The target was a DUF3140 domain-containing protein from a Nocardioides species, or possibly one domain of it. Its binding site lay mostly on helices, with a few loop residues, and the binder was a 120-residue nanobody, numbered here sequentially along its chain. All structures were computed, and every statement about binding is a prediction from those models.

Target sequence: MAESHISDELWQEFHEVVNMTSRELSDWLRTDATQEDGQLVEPDSVLPEHEIGTQVVAILAKRRTDLTPDDVDTMQQVVDQVRTIRGDEPEPEAYDDDLRRTLMLFGHDPLKPAGA

Starting nanobody: QVQLQESGGGSVQAGGSLRLSCVASGSFVFLYTMDWYRQAPGKQRELVAGINHFGRTNYGDFVKGRFTISRDNAKNTVYLQMDSLKPEDTAVYYCAASQPLAGSGSEQYWGHGTQVTVSS

A model of the two together, with the target as the first chain:
Amino acid sequence: MAESHISDELWQEFHEVVNMTSRELSDWLRTDATQEDGQLVEPDSVLPEHEIGTQVVAILAKRRTDLTPDDVDTMQQVVDQVRTIRGDEPEPEAYDDDLRRTLMLFGHDPLKPAGA
Amino acid sequence: QVQLQESGGGSVQAGGSLRLSCVASGSFVFLYTMDWYRQAPGKQRELVAGINHFGRTNYGDFVKGRFTISRDNAKNTVYLQMDSLKPEDTAVYYCAASQPLAGSGSEQYWGHGTQVTVSS
Repeated sequence: MAESHISDELWQEFHEVVNMTSRELSDWLRTDATQEDGQLVEPDSVLPEHEIGTQVVAILAKRRTDLTPDDVDTMQQVVDQVRTIRGDEPEPEAYDDDLRRTLMLFGHDPLKPAGA
Repeated sequence: QVQLQESGGGSVQAGGSLRLSCVASGSFVFLYTMDWYRQAPGKQRELVAGINHFGRTNYGDFVKGRFTISRDNAKNTVYLQMDSLKPEDTAVYYCAASQPLAGSGSEQYWGHGTQVTVSS
């Protein structure tokens, strides 16, 4: 067996955790960049905090067979971070605006209905 | 693992200024809340200033107005500008980083501290 660069387990976990589509995430990152403290961001710059979300958008556009080792590392980091931040799945009241924004940087909206 | 390294401490006359820096290394450190704490001999460690990754700040009541916290996420660095220093500000200043979590528990990391001494 060639271990593809991604296990079935990580593939499934990533797509459970990333519950925003690539379009939703891309649009949200653009909106978040323009609304930060009311300042316009330079058109071609990516904020350091948006780098992971930009990578997730690119990953979501790829077929599983086209994933690189770097993509798989990113996917593992996303799964680990979202699970760490959420812990047990607490009530929606635990997710204030800042924490929700933090999770959305990884493509996870904690207020989105299950099964989306 | 998150590692924190403070710098910028030293000795200064009352009324003077110092700027502390804390460089963070590790995965996703730009998403952490960064705090400055201080501890004088015989006293409990107390919050001086904090800044979350969106730039929202908070200050201990005793230092608000004299100190300013800021961060540069491109350099993973947080700063504490300390103006109008008083002898009471003499302490070891610690950088701390914590990850905001939805539930209970937290992951918190500490630097080794930097000495600030304010002479009369």

Each step mutated the incumbent, the best design up to that point, and was compared with it.

The first step was R56Q, in CDR2, where the binder's Arg56 formed a salt bridge with the target's Asp98. Carrying R56Q, the binder was predicted to bind far worse than the incumbent. The model could not place it reliably on the target. Glutamine is polar but neutral, so the missing charge pair was the likely cause.

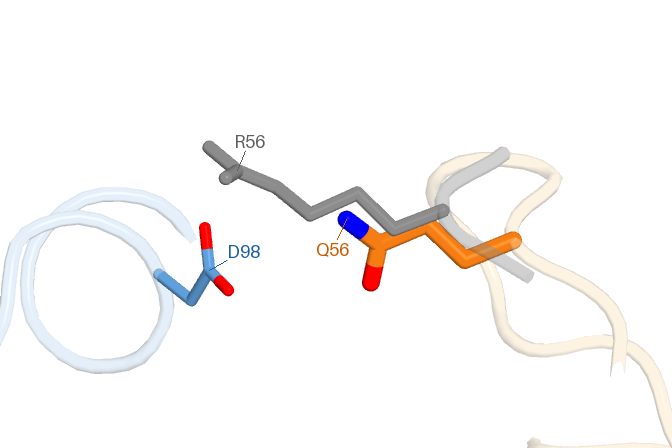
R56Q beside the target's Asp98, with the old side chain gray, the new one orange and target residues blue. Here and below, any dashes link polar atoms that lie close in one sampled model; the discussion ignores those that don't recur across predictions.

S104R/G105R replaced two CDR3 residues that had no lasting contact with the target. For this pair, the model expected binding to rise, and it became the incumbent. Arg104 hydrogen-bonded to the target's backbone at Thr84 and Ile85, while Arg105 found no regular partner and the binder's His53 lost its packing against the target's Thr102. Arginine can reach and donate to exposed carbonyls, a plausible benefit, although this step could not separate the mutations.

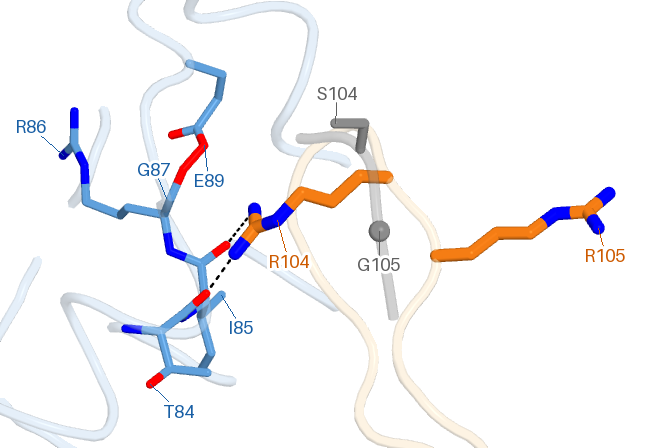
S104R/G105R near the target's Thr84, Ile85, Arg86, Gly87 and Glu89.

F54K changed a CDR2 ring that rested against the target's Asp98 and Arg101. The F54K variant was predicted to bind much less strongly. No dependable complex emerged. Lysine lacks a broad packing face, and its charge may have been unwelcome beside Arg101.

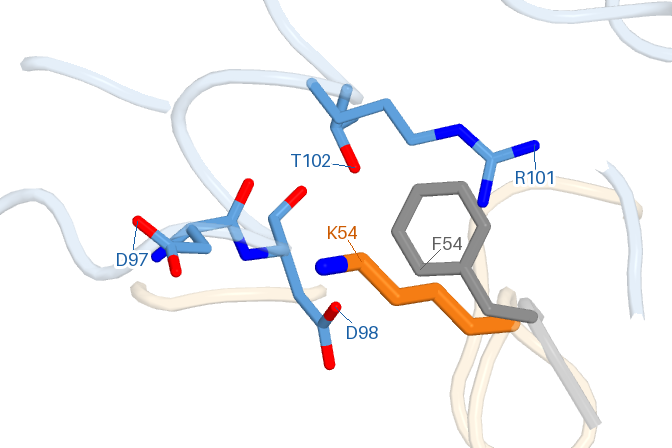
F54K laid onto the incumbent's pose, with the target's Asp97, Asp98, Arg101 and Thr102.

L101P/G103A altered CDR3, where Leu101 lay against the target's Thr84 and Ile85 and Gly103 grazed its Ala94. With these swapped in, the binder ended up far weaker in the prediction, its position uncertain. Lost leucine packing or a more constrained loop could each have been responsible.

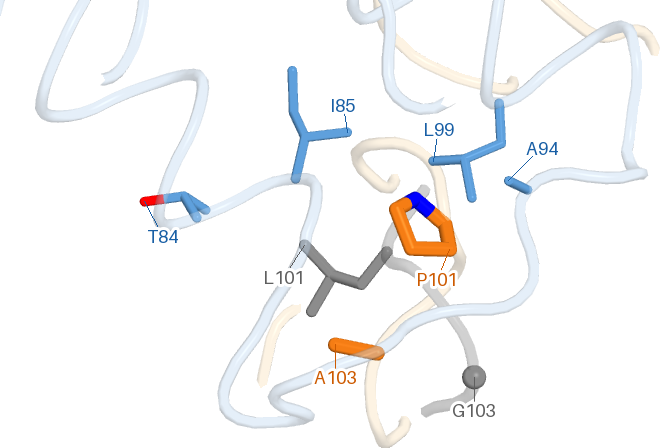
L101P/G103A with the target's Thr84, Ile85, Ala94 and Leu99.

A102T replaced a CDR3 alanine that shared a backbone-to-backbone hydrogen bond with the target's Ile85 and touched its Tyr95. Carrying A102T, the binder was predicted to bind worse than the incumbent. The threonine kept those contacts, made a further hydrogen bond to the Ile85 backbone and reached the target's Arg86, Ala94 and Leu99. Elsewhere, the binder's His53 regained its packing, but Arg104 lost its bond to Ile85 and Arg56 came close to the target's like-charged Arg101. The branched side chain may have shifted the binder at a cost greater than its local gains.

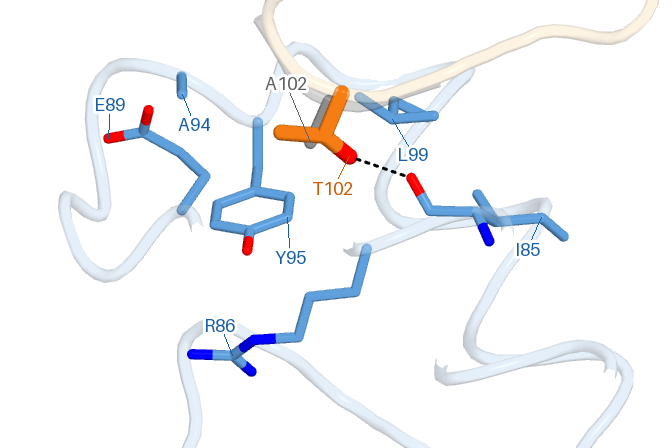
A102T among the target's Ile85, Arg86, Glu89, Ala94, Tyr95 and Leu99.

P100N/L101F changed the binder's Pro100, which brushed the target's Ile85 and Leu99, together with Leu101, which lay on Thr84 and Ile85. For this pair, the model expected binding to fall. Asn100 made no consistent contact, and Phe101 met Ile85 and Leu99 but not Thr84. The binder's Ala102 lost its backbone bond and its contact with Tyr95, and Leu31 left the target's Thr102. Either the bulkier ring or the removal of proline might have displaced the loop.

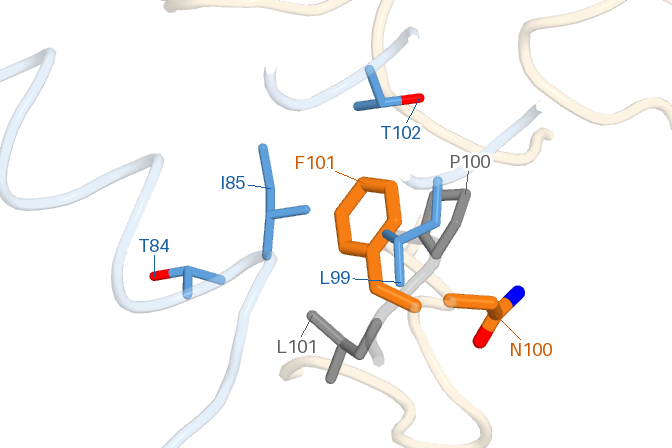
P100N/L101F with the target's Thr84, Ile85, Leu99 and Thr102.

F28I/A102P involved two loops. In CDR1, Phe28 nestled among the target's Ile52, Gln77, Gln81 and Phe106, while Ala102 in CDR3 bonded to Ile85 and touched Tyr95. This variant was expected to bind much less strongly. The model settled on no convincing arrangement. Isoleucine covers less surface than phenylalanine, and proline has no backbone NH to donate, so either mutation could have done the damage.

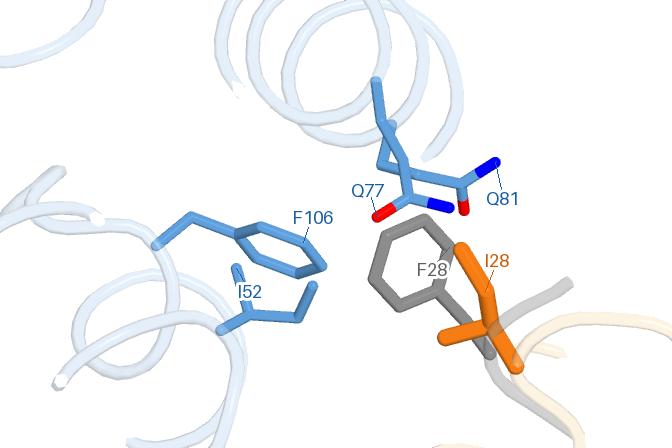
F28I with the target's Ile52, Gln77, Gln81 and Phe106.

N52G removed a CDR2 side chain that hydrogen-bonded to the target's Asp98. With glycine swapped in, the binder ended up stronger in the prediction and became the incumbent. Gly52 itself had no stable contact. The binder's Leu31 traded the target's Thr102 for Gln81, Ala102 gained packing against Arg86, and Arg104 lost its bond to Ile85. These shifts did not clearly explain the gain, though glycine may have let CDR2 settle more comfortably.

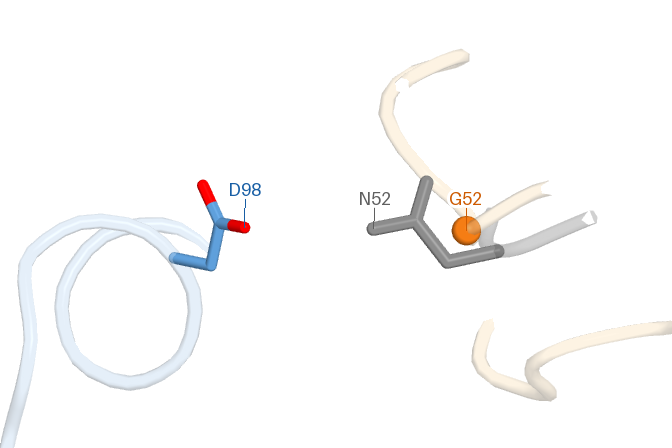
N52G beside the target's Asp98.

F28W/G103A enlarged both the binder's ring among the target's Ile52, Gln77, Gln81 and Phe106 and the glycine that skimmed its Ala94. Carrying these mutations, the binder was predicted to bind far worse than the incumbent. Its placement was unreliable. Tryptophan may have been too large, but G103A had also appeared in an earlier unfavorable pair, so the cause remained open.

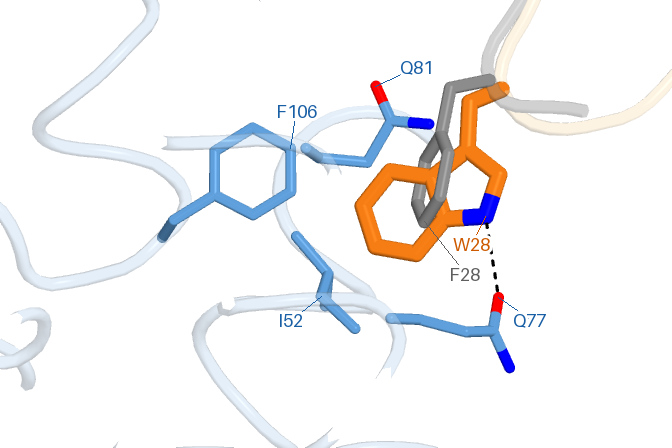
F28W with the target's Ile52, Gln77, Gln81 and Phe106.

Q99G removed a CDR3 side chain that only lightly touched the target's Gln81 and Ile85. For Q99G, the model expected binding to fall sharply. It found no well-defined complex. Such slight contacts did not account for the loss, and the glutamine may instead have supported the shape of the loop.

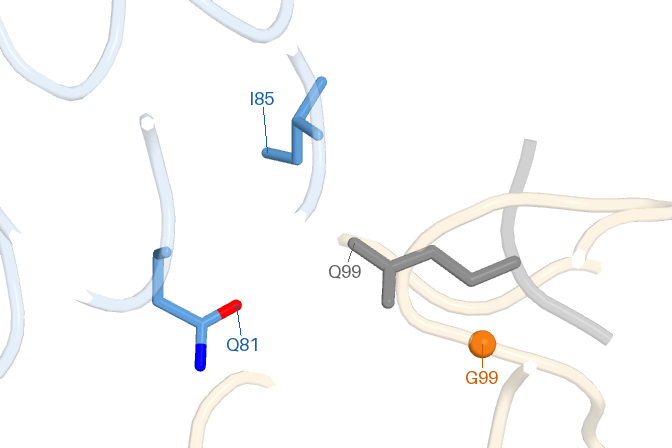
Q99G near the target's Gln81 and Ile85.

R104I replaced a binder arginine that by then made only glancing contact with the target's Thr84. The R104I variant was predicted to bind less strongly. Ile104 had no persistent partner, although the binder's Arg105 gained a hydrogen bond to the Ile85 backbone and Leu31 returned to the target's Thr102. The result suggested that a long, charged donor suited this position better than a branched hydrocarbon.

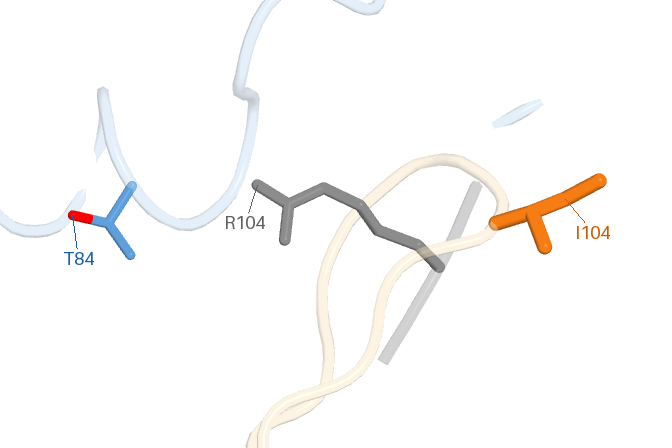
R104I beside the target's Thr84.

F54Y added a hydroxyl to the binder's ring lying against the target's Asp98, Arg101 and Thr102. With tyrosine swapped in, predicted binding ended up much like the incumbent's, and the mutation was not kept. Tyr54 still rested on Asp98 and Arg101 and hydrogen-bonded to the Arg101 backbone. The ring apparently supplied what mattered, while the new bond may only have replaced one to water.

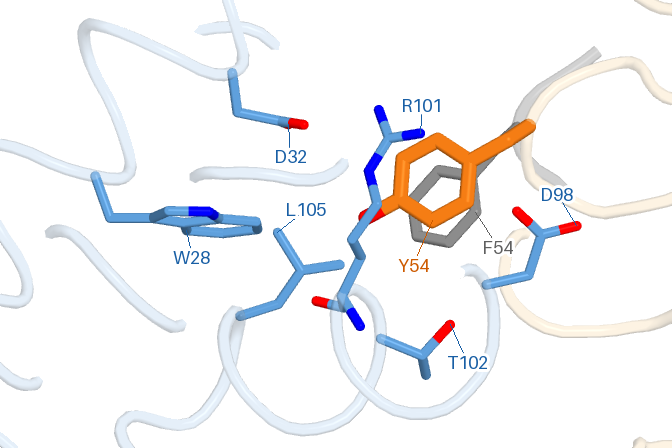
F54Y with the target's Trp28, Asp32, Asp98, Arg101, Thr102 and Leu105.

H53I replaced a CDR2 histidine that hydrogen-bonded to the target's Thr102. Carrying H53I, the binder was predicted to bind better than the incumbent, and it took that place. Ile53 packed against Thr102, while the binder's Phe30 gained contact with the target's Leu105 and framework Asn73 with Pro48. Threonine offers a methyl group as well as a hydroxyl, and covering it with a nonpolar side chain was perhaps worth more than the hydrogen bond.

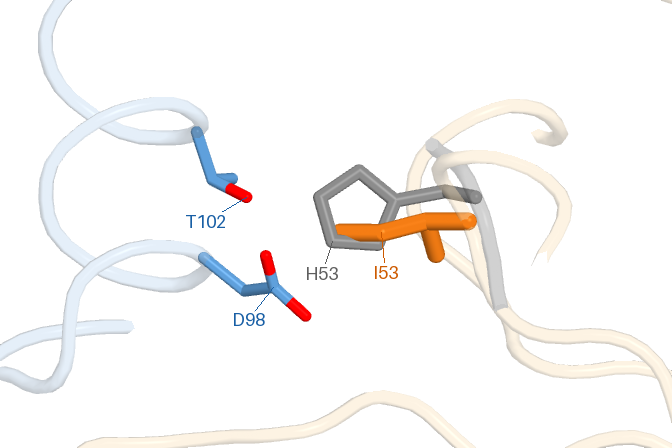
H53I near the target's Asp98 and Thr102.

G103P changed the CDR3 glycine that grazed the target's Ala94. For G103P, the model expected binding to fall steeply. It could not position the binder with confidence. Together with the pairs containing G103A, this suggested that the loop needed glycine's small size or backbone freedom, although only proline was tested alone.

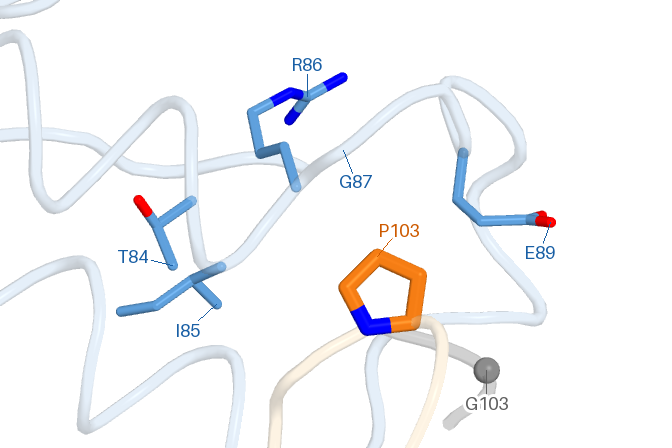
G103P laid onto the incumbent's pose, with the target's Thr84, Ile85, Arg86, Gly87 and Glu89.

F28D put an acid in place of the binder's ring among the target's Ile52, Gln77, Gln81 and Phe106. The F28D variant was expected to bind much less strongly. No trustworthy complex was obtained. Aspartate would lose the ring's packing and bring a charge against nonpolar side chains, a likely double penalty.

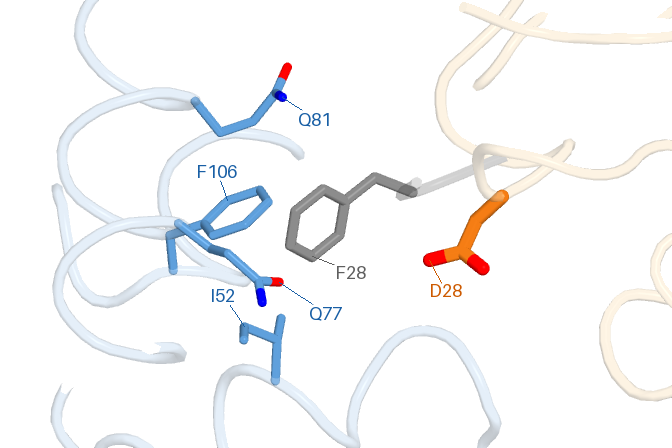
F28D laid onto the incumbent's pose, with the target's Ile52, Gln77, Gln81 and Phe106.

F54W enlarged the binder's ring resting on the target's Asp98 and Arg101. With tryptophan swapped in, the binder ended up about level with the incumbent in predicted binding, so Phe54 stayed. Trp54 kept those contacts, reached the target's Glu49 and Leu105, and hydrogen-bonded to its Thr102 and the Asp98 backbone. Since all the aromatic residues fared alike and lysine did not, a flat ring seemed to be the requirement.

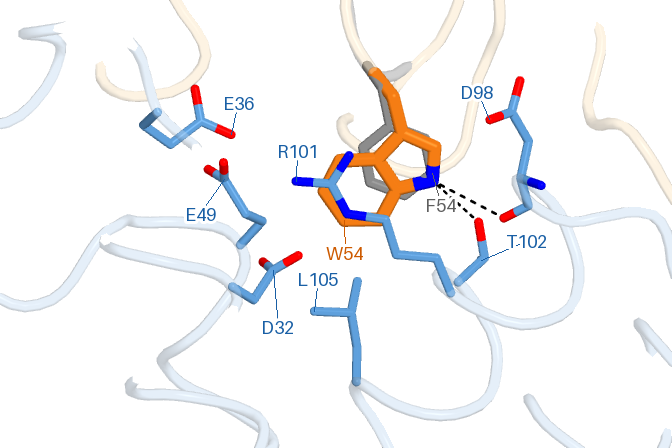
F54W with the target's Asp32, Glu36, Glu49, Asp98, Arg101, Thr102 and Leu105.

The best design overall carried N52G/H53I/S104R/G105R. It had a confidently modeled interface and was predicted to bind far better than the starting nanobody.

Final nanobody: QVQLQESGGGSVQAGGSLRLSCVASGSFVFLYTMDWYRQAPGKQRELVAGIGIFGRTNYGDFVKGRFTISRDNAKNTVYLQMDSLKPEDTAVYYCAASQPLAGRRSEQYWGHGTQVTVSS

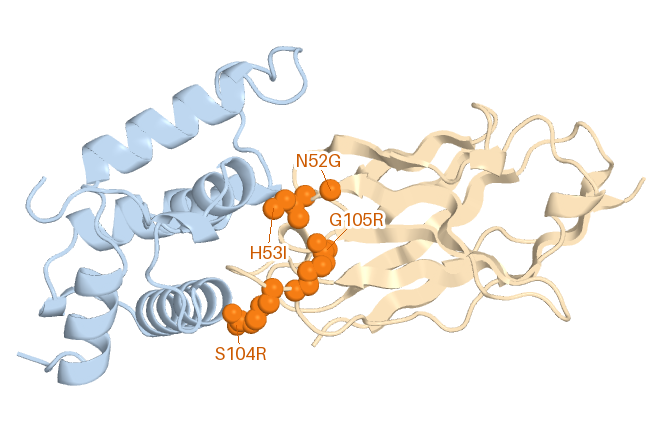
The final complex, with the target pale blue, the binder pale orange and the side chains that differ from the start as orange spheres.

Against this target, the predictions favored phenylalanine at binder position 28, set among the target's Ile52, Gln77, Gln81 and Phe106, with the binder's Phe30 and Leu31 covering the target's Leu105 and Phe106. In CDR2 they favored glycine at 52, nonpolar isoleucine at 53 against the target's Thr102, an aromatic ring at 54 over its Asp98 and Arg101, and arginine at 56 to pair with Asp98. In CDR3 they favored keeping Gln99, Leu101 against the target's Thr84 and Ile85, a small Ala102 bonded to the Ile85 backbone, Gly103, and Arg104 within reach of the Thr84 backbone.

The predictions argued against replacing the rings at binder positions 28 and 54 with charged residues, neutralizing position 56, and introducing proline or extra bulk at 101 to 103, though some of that evidence came from paired mutations. Additional contacts alone did not ensure better predicted binding, and two favorable mutations each gave up a hydrogen bond.